Substitutions in a minibinder against a zinc finger CHC2-type domain-containing protein

The target is a zinc finger CHC2-type domain-containing protein from [Eubacterium] siraeum, or possibly one domain of it.

Target sequence: MSFSKSKPSNYVTKEQIERARNVDMVEFLERTEGFSVKKSGNGYRCDVHDSLFITNDRKGWYWNSRDEGGNNAIAFCMKIYGQSFTEAVKSLCGDI

Starting binder sequence: NEEEEEEEDERIERLVEHLIEILEEFEELREEDMRKVRRIIRRVLRQGEPPEDSEEVEILKSYIKDEFIRAYVMEIFRYVAENN

Modelled complex:
């Protein structure tokens, strides 16, 4: 139907934001970077970057050698990959 | 022309409602504060210029506690300004 002209172009939905905020950081790093991430103390650490720590709930992270951290994968995409908020959310949601 | 202005006004109002929906989901604002936030958002979007160090924008930022939701709101403001 061609009469509907409104196309979202650079927006994300609240559902996409919520999904992105809840992305499992361990699964994300393994899938996206190919990192081996292992249980370590009260959290997880990446074999290749042992100063990168993931919290026990698998949502937050702190990368000591970069002095960067965040409470979710959106923060990782924005701070480490340099993505905009919209890019980060869309990337984390995949082809939703 | 008048048709383009009406379409842009409707687009702006949809953006206002979108941002309010996001803020309602991710912030805890009293109704009075939400009305003030809505007015600021609408004004900034209708001006169509990049937000600057204005008192009004700083007030808006003070209501948005989540730094990433704040970044999204500012990103939308800049997007609208670039496509104005």
């Amino acid at each position: 139907m061609s009469f509907s002209k409104s196309k979202p172009s650079n927006y994300v939905t609240k559902e996409q934001i919520e999904r992105a905020r809840n992305v499992d950081m361990v699964e994300f790093l393994e899938r996206t970077e190919g990192f081996s991430v292992k249980k370590s103390g009260n959290g997880y650490r990446c074999d290749v970057h042992d100063s990168l720590f993931i919290t026990n709930d698998r949502k937050g992270w702190y990368w000591n050698s970069r002095d960067e951290g965040g409470n979710n994968a959106i923060a990782f995409c924005m701070k480490i990959y340099g993505q905009s908020f919209t890019e980060a959310v869309k990337s984390l949601c995949g082809d939703i | 022309n008048e048709e383009e202005e009406e379409e842009e006004d409707e687009r702006i109002e949809r953006l206002v409602e979108h941002l309010i929906e996001i803020l309602e989901e991710f912030e805890e604002l009293r109704e009075e504060d939400m009305r003030k936030v809505r007015r600021i958002i609408r004004r900034v979007l209708r001006q169509g210029e990049p937000p600057e160090d204005s008192e009004e924008v700083e007030i808006l930022k003070s209501y948005i506690k989540d730094e990433f939701i704040r970044a999204y709101v500012m990103e939308i403001f800049r997007y609208v300004a670039e496509n104005n």

All structures and binding outcomes here are computed predictions, not measurements.

1. E25→D makes the starting design a poorer predicted binder. E25, on binder helix 1, rests against target K14 and lies near the like charge of target E18. With aspartate there, the binder has no reliable placement. The charge is unchanged and the side chain is one methylene shorter, so the likely problem is lost reach toward K14. The starting design remains the parent sequence, the best so far and the basis for the next step.

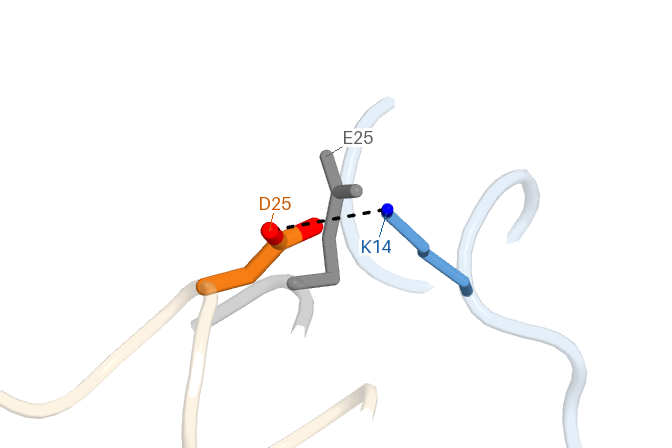
E25→D beside target K14, with the old side chain in gray, the new one in orange and the target in blue. In every panel, a dashed line is a polar contact in that particular model; the text follows the consensus of the predictions, so the two can differ.

2. I22→R ranks worse than the parent sequence and is dropped. The isoleucine, also on helix 1, sits against target K14 and I17, while the arginine variant cannot be docked with confidence. Lysine has a hydrocarbon stem below its charged tip, so K14 and I17 together can offer a greasy surface, which probably suits a compact nonpolar residue better than a long cation.

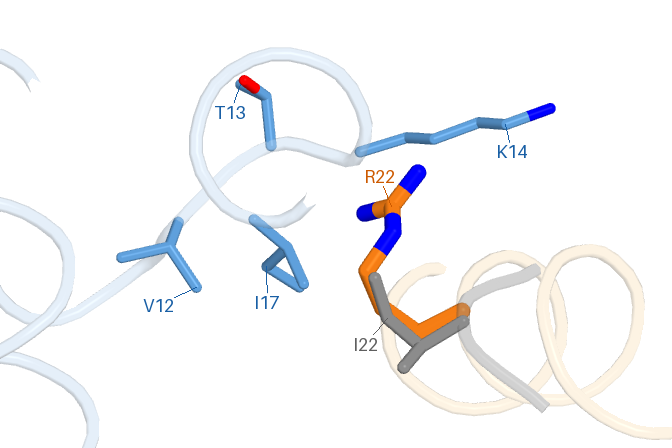
I22→R with target V12, T13, K14 and I17.

3. E75→R is predicted to be very harmful, so E75 stays. From binder helix 4, this glutamate hydrogen bonds to the backbone of target F85 and to target T86. The variant gives no dependable complex to inspect. A carboxylate accepts hydrogen bonds whereas arginine's side chain donates them, so arginine presumably cannot serve the same partners.

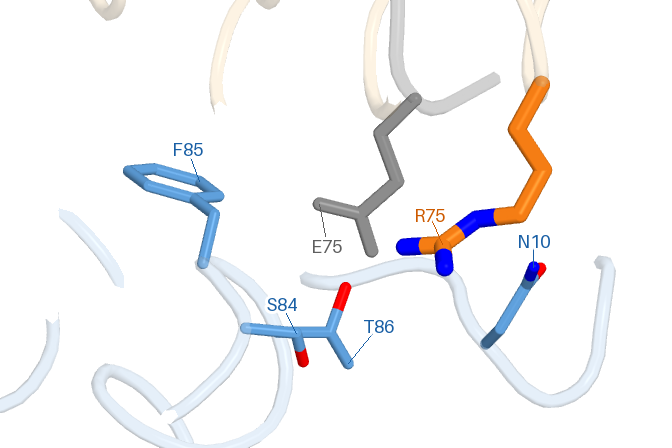
E75→R near target N10, S84, F85 and T86.

4. With I22→H, the design ranks far worse and the parent sequence is kept. Isoleucine's contacts with target K14 and I17 give way to an uncertain binding mode. Histidine is mostly neutral, which suggests that positive charge is not the only difficulty here: a flat, polar ring also seems a poor replacement for branched hydrocarbon.

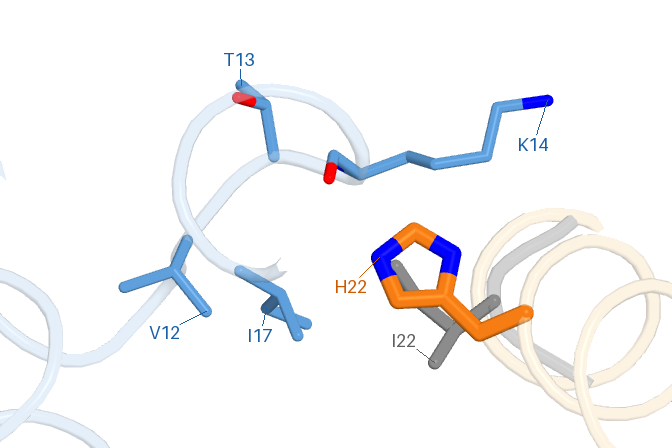
I22→H alongside target V12, T13, K14 and I17.

5. E25→Q is predicted to be harmless, but brings no gain and is not adopted. Glutamine still lies against target K14, and it removes the like-charge pairing with target E18. Read with step 1, this suggests that length matters more than charge at this position, since the neutral residue of similar reach is tolerated and the shorter acid is not.

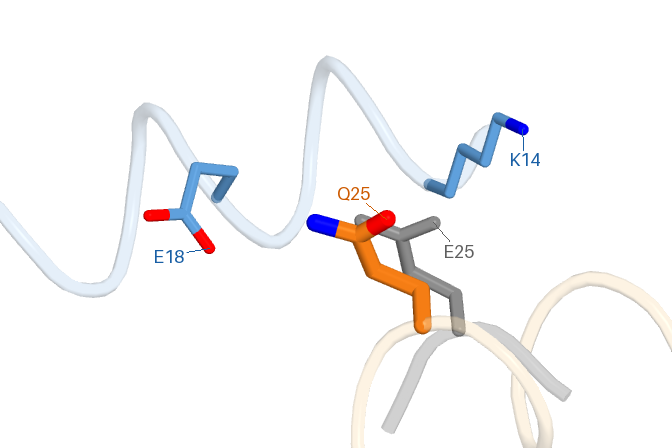
E25→Q with target K14 and E18.

6. The modelled interface deteriorates with D66→S, and the substitution is discarded. D66, in the binder loop just before helix 4, forms a salt bridge with target R21. Serine has no charge to offer that arginine, which plausibly explains the result, although the variant's position on the target is too uncertain to show what happens instead.

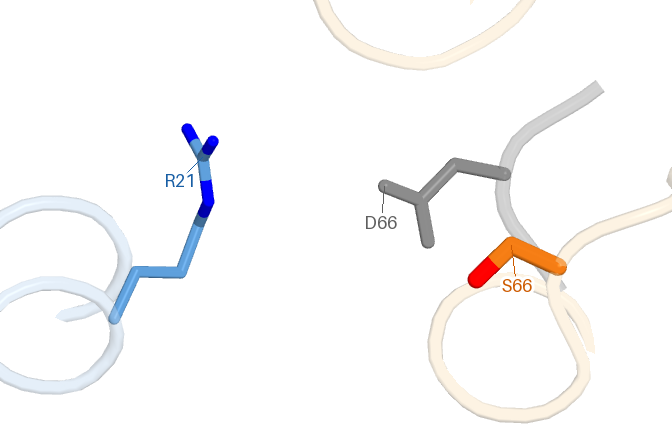
D66→S next to target R21.

7. Y72→I gives a much poorer predicted binder. Y72, on binder helix 4, hydrogen bonds to the backbone of target V12 and presses against target V12 and F85. No convincing complex emerges with isoleucine. It is hydrophobic, but lacks tyrosine's reach, ring and hydroxyl, and any of those losses could be responsible. The tyrosine stays.

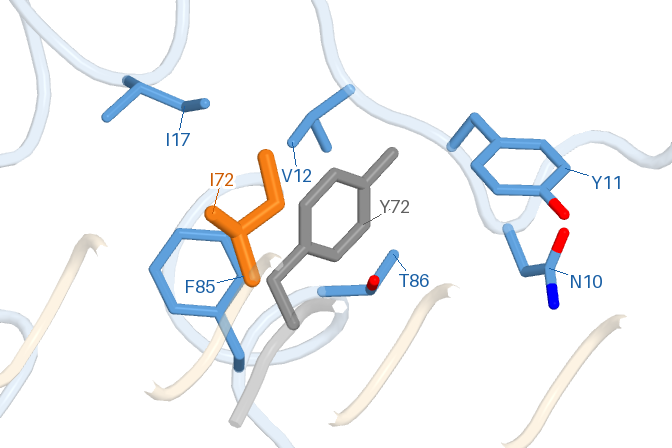
Y72→I among target N10, Y11, V12, I17, F85 and T86.

8. R11→E is predicted to be helpful, and this variant becomes the parent sequence. Binder R11, on helix 1, only grazes target Y11, and the glutamate makes no consistent contact with the target. Elsewhere, binder Y79 loses its contact with target Y11, so the contacts do not explain the gain. A more negative binder might suit the lysine-rich N-terminal stretch of the target, but that is conjecture.

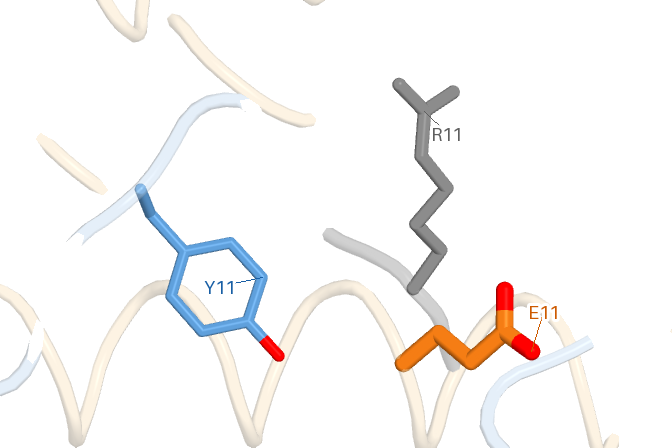
Binder R11→E near target Y11.

9. I22→K ranks far worse than the new parent sequence and is rejected. Isoleucine covers target K14 and I17, whereas the lysine variant finds no well-defined position. Putting an amine here probably carries the cost of stripping water from a charge, along with repulsion from target K14.

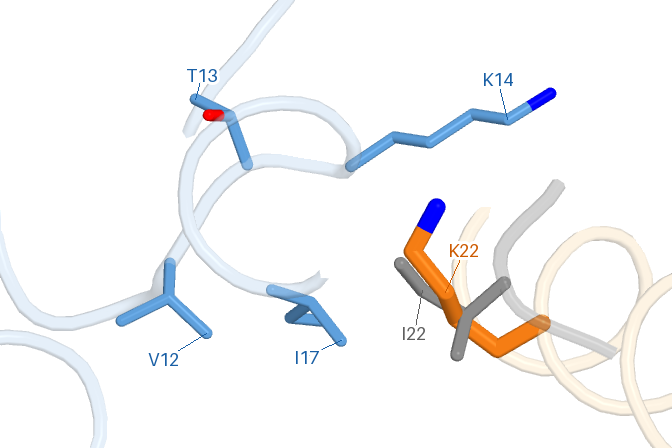
I22→K with target V12, T13, K14 and I17.

10. E28→D leaves the ranking about where it was, and E28 is retained. Neither residue holds a contact with the target from this binder loop. The same shortening is unfavorable at position 25, the likely difference being that E25 has a target residue to reach.

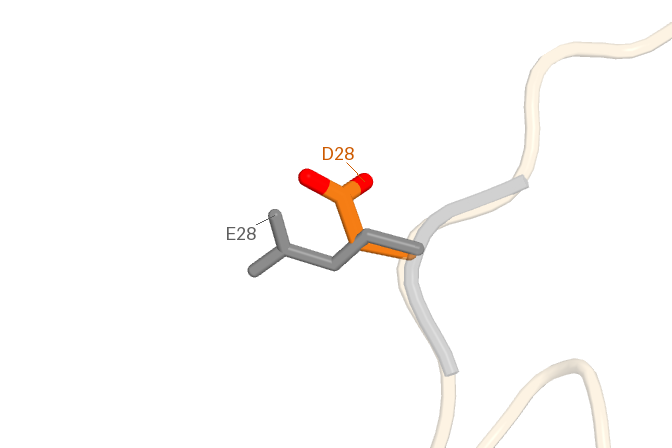
E28→D, with no target residue close enough to draw.

11. Q47→R is predicted to be harmless and is not carried forward. On binder helix 2, neither glutamine nor arginine engages the target in any steady way. An extra positive charge seems to matter little here, which cautions against reading step 8 as a general rule about net charge.

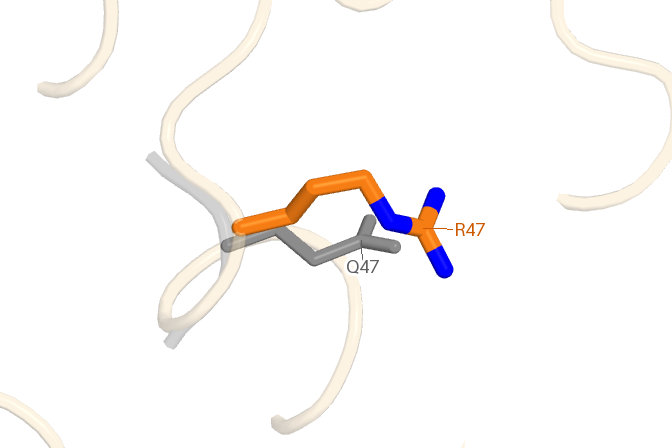
Q47→R, without any target residue in drawing range.

12. With F77→I the design ranks about the same, so the parent sequence stands. Position 77 is on binder helix 4, which supplies much of the interface, yet neither side chain makes a lasting target contact. Successive residues in a helix point about 100 degrees apart, so a position can adjoin the binding face without taking part in it.

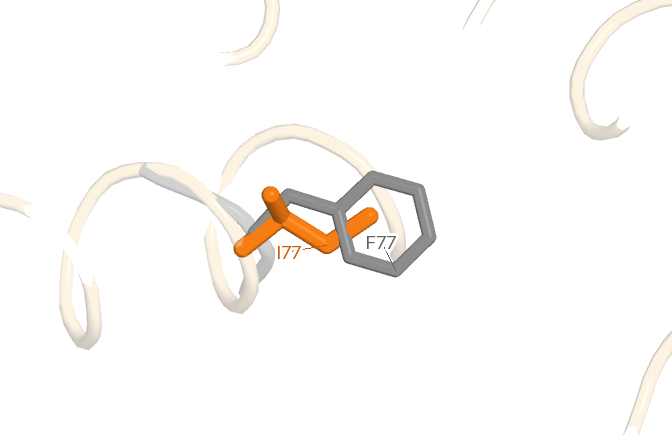
F77→I, with no target residue near enough to show.

13. I76→M makes no appreciable difference to predicted binding, and I76 stays. This helix 4 isoleucine leans on target Y11. The longer, more flexible methionine keeps that contact and also reaches target N10. Either nonpolar side chain apparently covers the tyrosine well enough, and touching more of the target does not in itself improve a design.

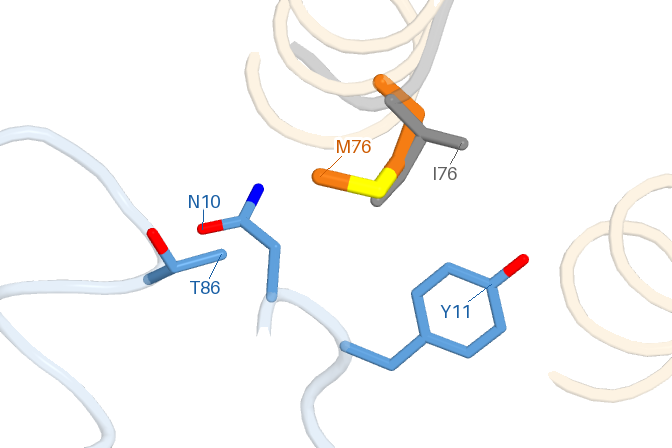
I76→M with target N10, Y11 and T86.

14. F68→L produces a much better predicted binder, which becomes the parent sequence and also carries R11→E. Near the start of binder helix 4, the phenylalanine lies against target A75, M78, K79 and F85. Leucine keeps A75 and F85, gives up M78 and K79, and picks up target I74. A reasonable inference is that the smaller, branched side chain fits this hydrophobic patch more snugly than a broad, rigid ring.

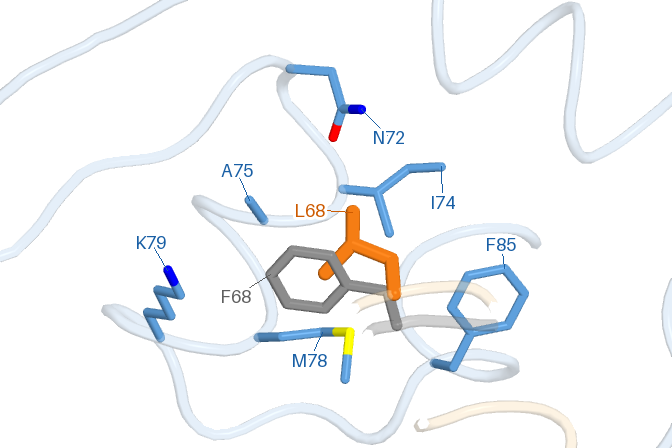
F68→L among target N72, I74, A75, M78, K79 and F85.

15. The modelled interface deteriorates sharply with Y72→L, which is dropped. In the parent sequence, Y72 hydrogen bonds to the backbone of target V12 and contacts target V12, F85 and T86. The leucine variant cannot be placed reliably. With both isoleucine and leucine faring so badly, hydrophobicity alone seems insufficient, though neither substitution separates the role of the ring from that of the hydroxyl.

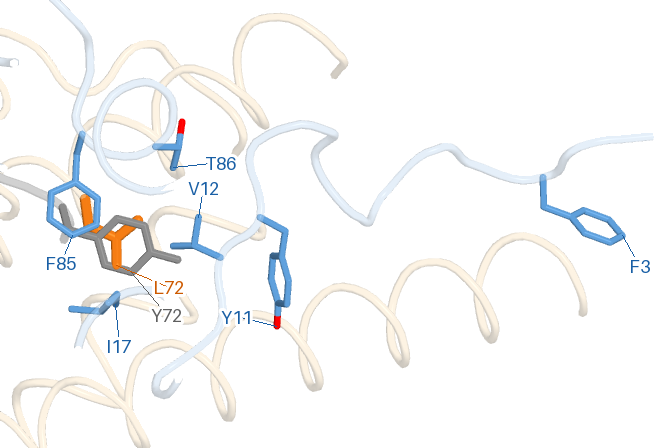
Y72→L with target F3, Y11, V12, I17, F85 and T86.

16. I22→Y is predicted to be strongly harmful, so isoleucine remains against target K14 and I17. The tyrosine variant yields no trustworthy arrangement of the two chains. Tyrosine offers plenty of nonpolar surface, but like arginine, histidine and lysine it extends farther than isoleucine and carries a polar group. The site probably favors something compact and aliphatic.

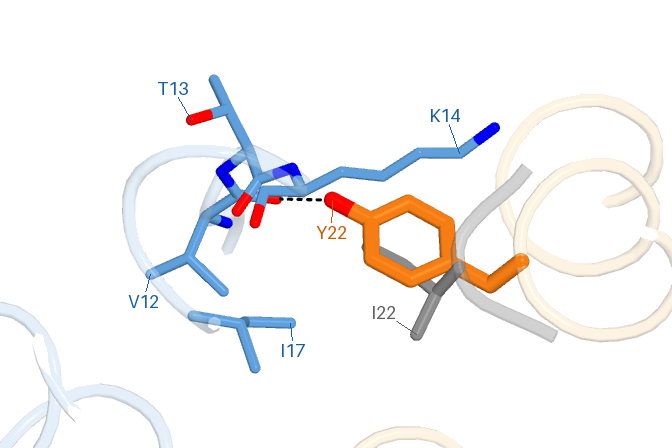
I22→Y beside target V12, T13, K14 and I17.

17. R14→E ranks level with the parent sequence and is not kept. This position on binder helix 1 has no persistent target contact with either residue. The same charge reversal is predicted to help one turn away, at binder position 11, which suggests that its effect depends on location or on the charges already present.

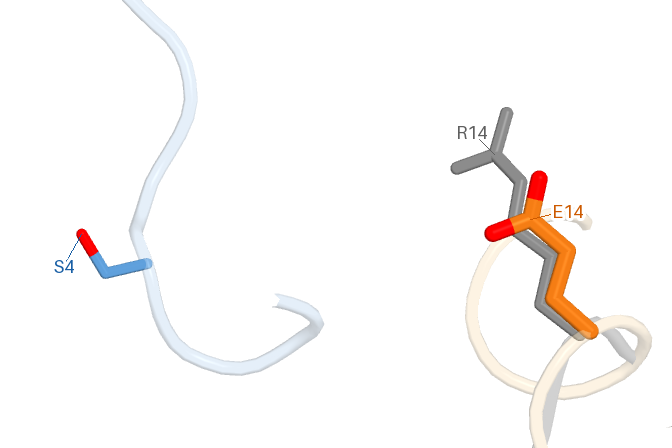
Binder R14→E near target S4.

18. D9→E is predicted to be harmless, without any benefit, and the parent sequence is unchanged. Neither acid makes a stable contact with the target from this early part of binder helix 1. The charge is the same, and the added methylene presumably has nothing on the target to reach.

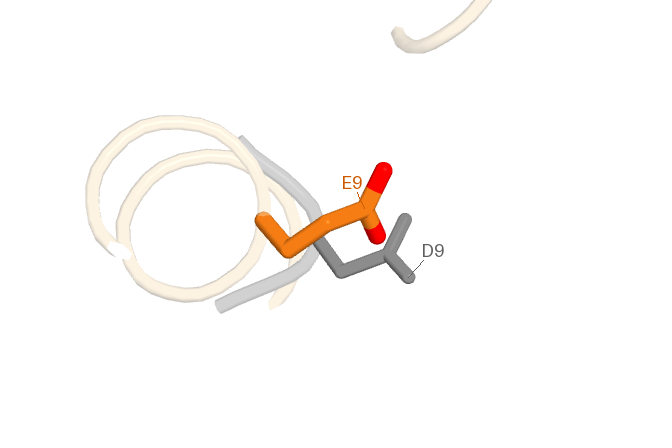
D9→E, with no target residue close enough to appear.

The best design overall is the one from step 14, R11→E + F68→L. It ranks far better than the starting design, and its interface is predicted with confidence.

Final binder sequence: NEEEEEEEDEEIERLVEHLIEILEEFEELREEDMRKVRRIIRRVLRQGEPPEDSEEVEILKSYIKDELIRAYVMEIFRYVAENN

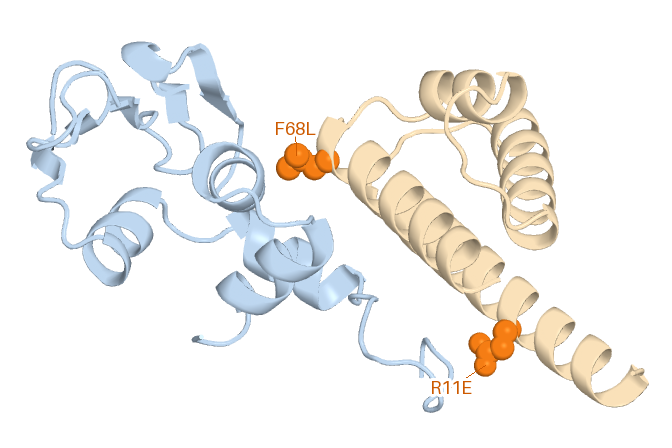
The whole final complex, with the target in pale blue, the binder in pale orange and the side chains from R11→E + F68→L as orange spheres.

For this target, the predictions favor an interface carried by binder helices 1 and 4. On helix 1, they favor a compact hydrophobic residue at position 22, against target K14 and I17, although isoleucine is the only such residue tried. Position 25 appears to need the reach of glutamate or glutamine to meet target K14. In the final model, binder L15 also touches target Y11, H18 hydrogen bonds to the backbone of target V12, E21 forms a salt bridge with target K14, and F26 lies across target K14, I17, E18 and R21. No step tests those binder positions.

On helix 4, the predictions favor leucine over phenylalanine at 68, facing target I74, A75 and F85. They favor tyrosine at 72, where it combines packing with a hydrogen bond to the backbone of target V12, and glutamate at 75, where it hydrogen bonds to target F85 and T86. Position 76 takes isoleucine or methionine against target Y11, and binder Y79, which is untested, touches target N10 and Y11 in the final model. Keeping D66 in the preceding loop is prudent, with one caveat: its salt bridge to target R21 is absent from the final model, which shows one between binder E67 and target K79.

The predictions argue against long charged residues or polar rings at binder position 22, a shortened acid at 25, serine at 66, an aliphatic replacement at 72 and a charge reversal at 75. Substitutions away from the contact surface mostly change little, apart from the unexplained preference for glutamate at 11. Above all, they favor a close hydrophobic fit at 22 and 68, with the hydrogen bonds from Y72 and E75 to the target's backbone left intact.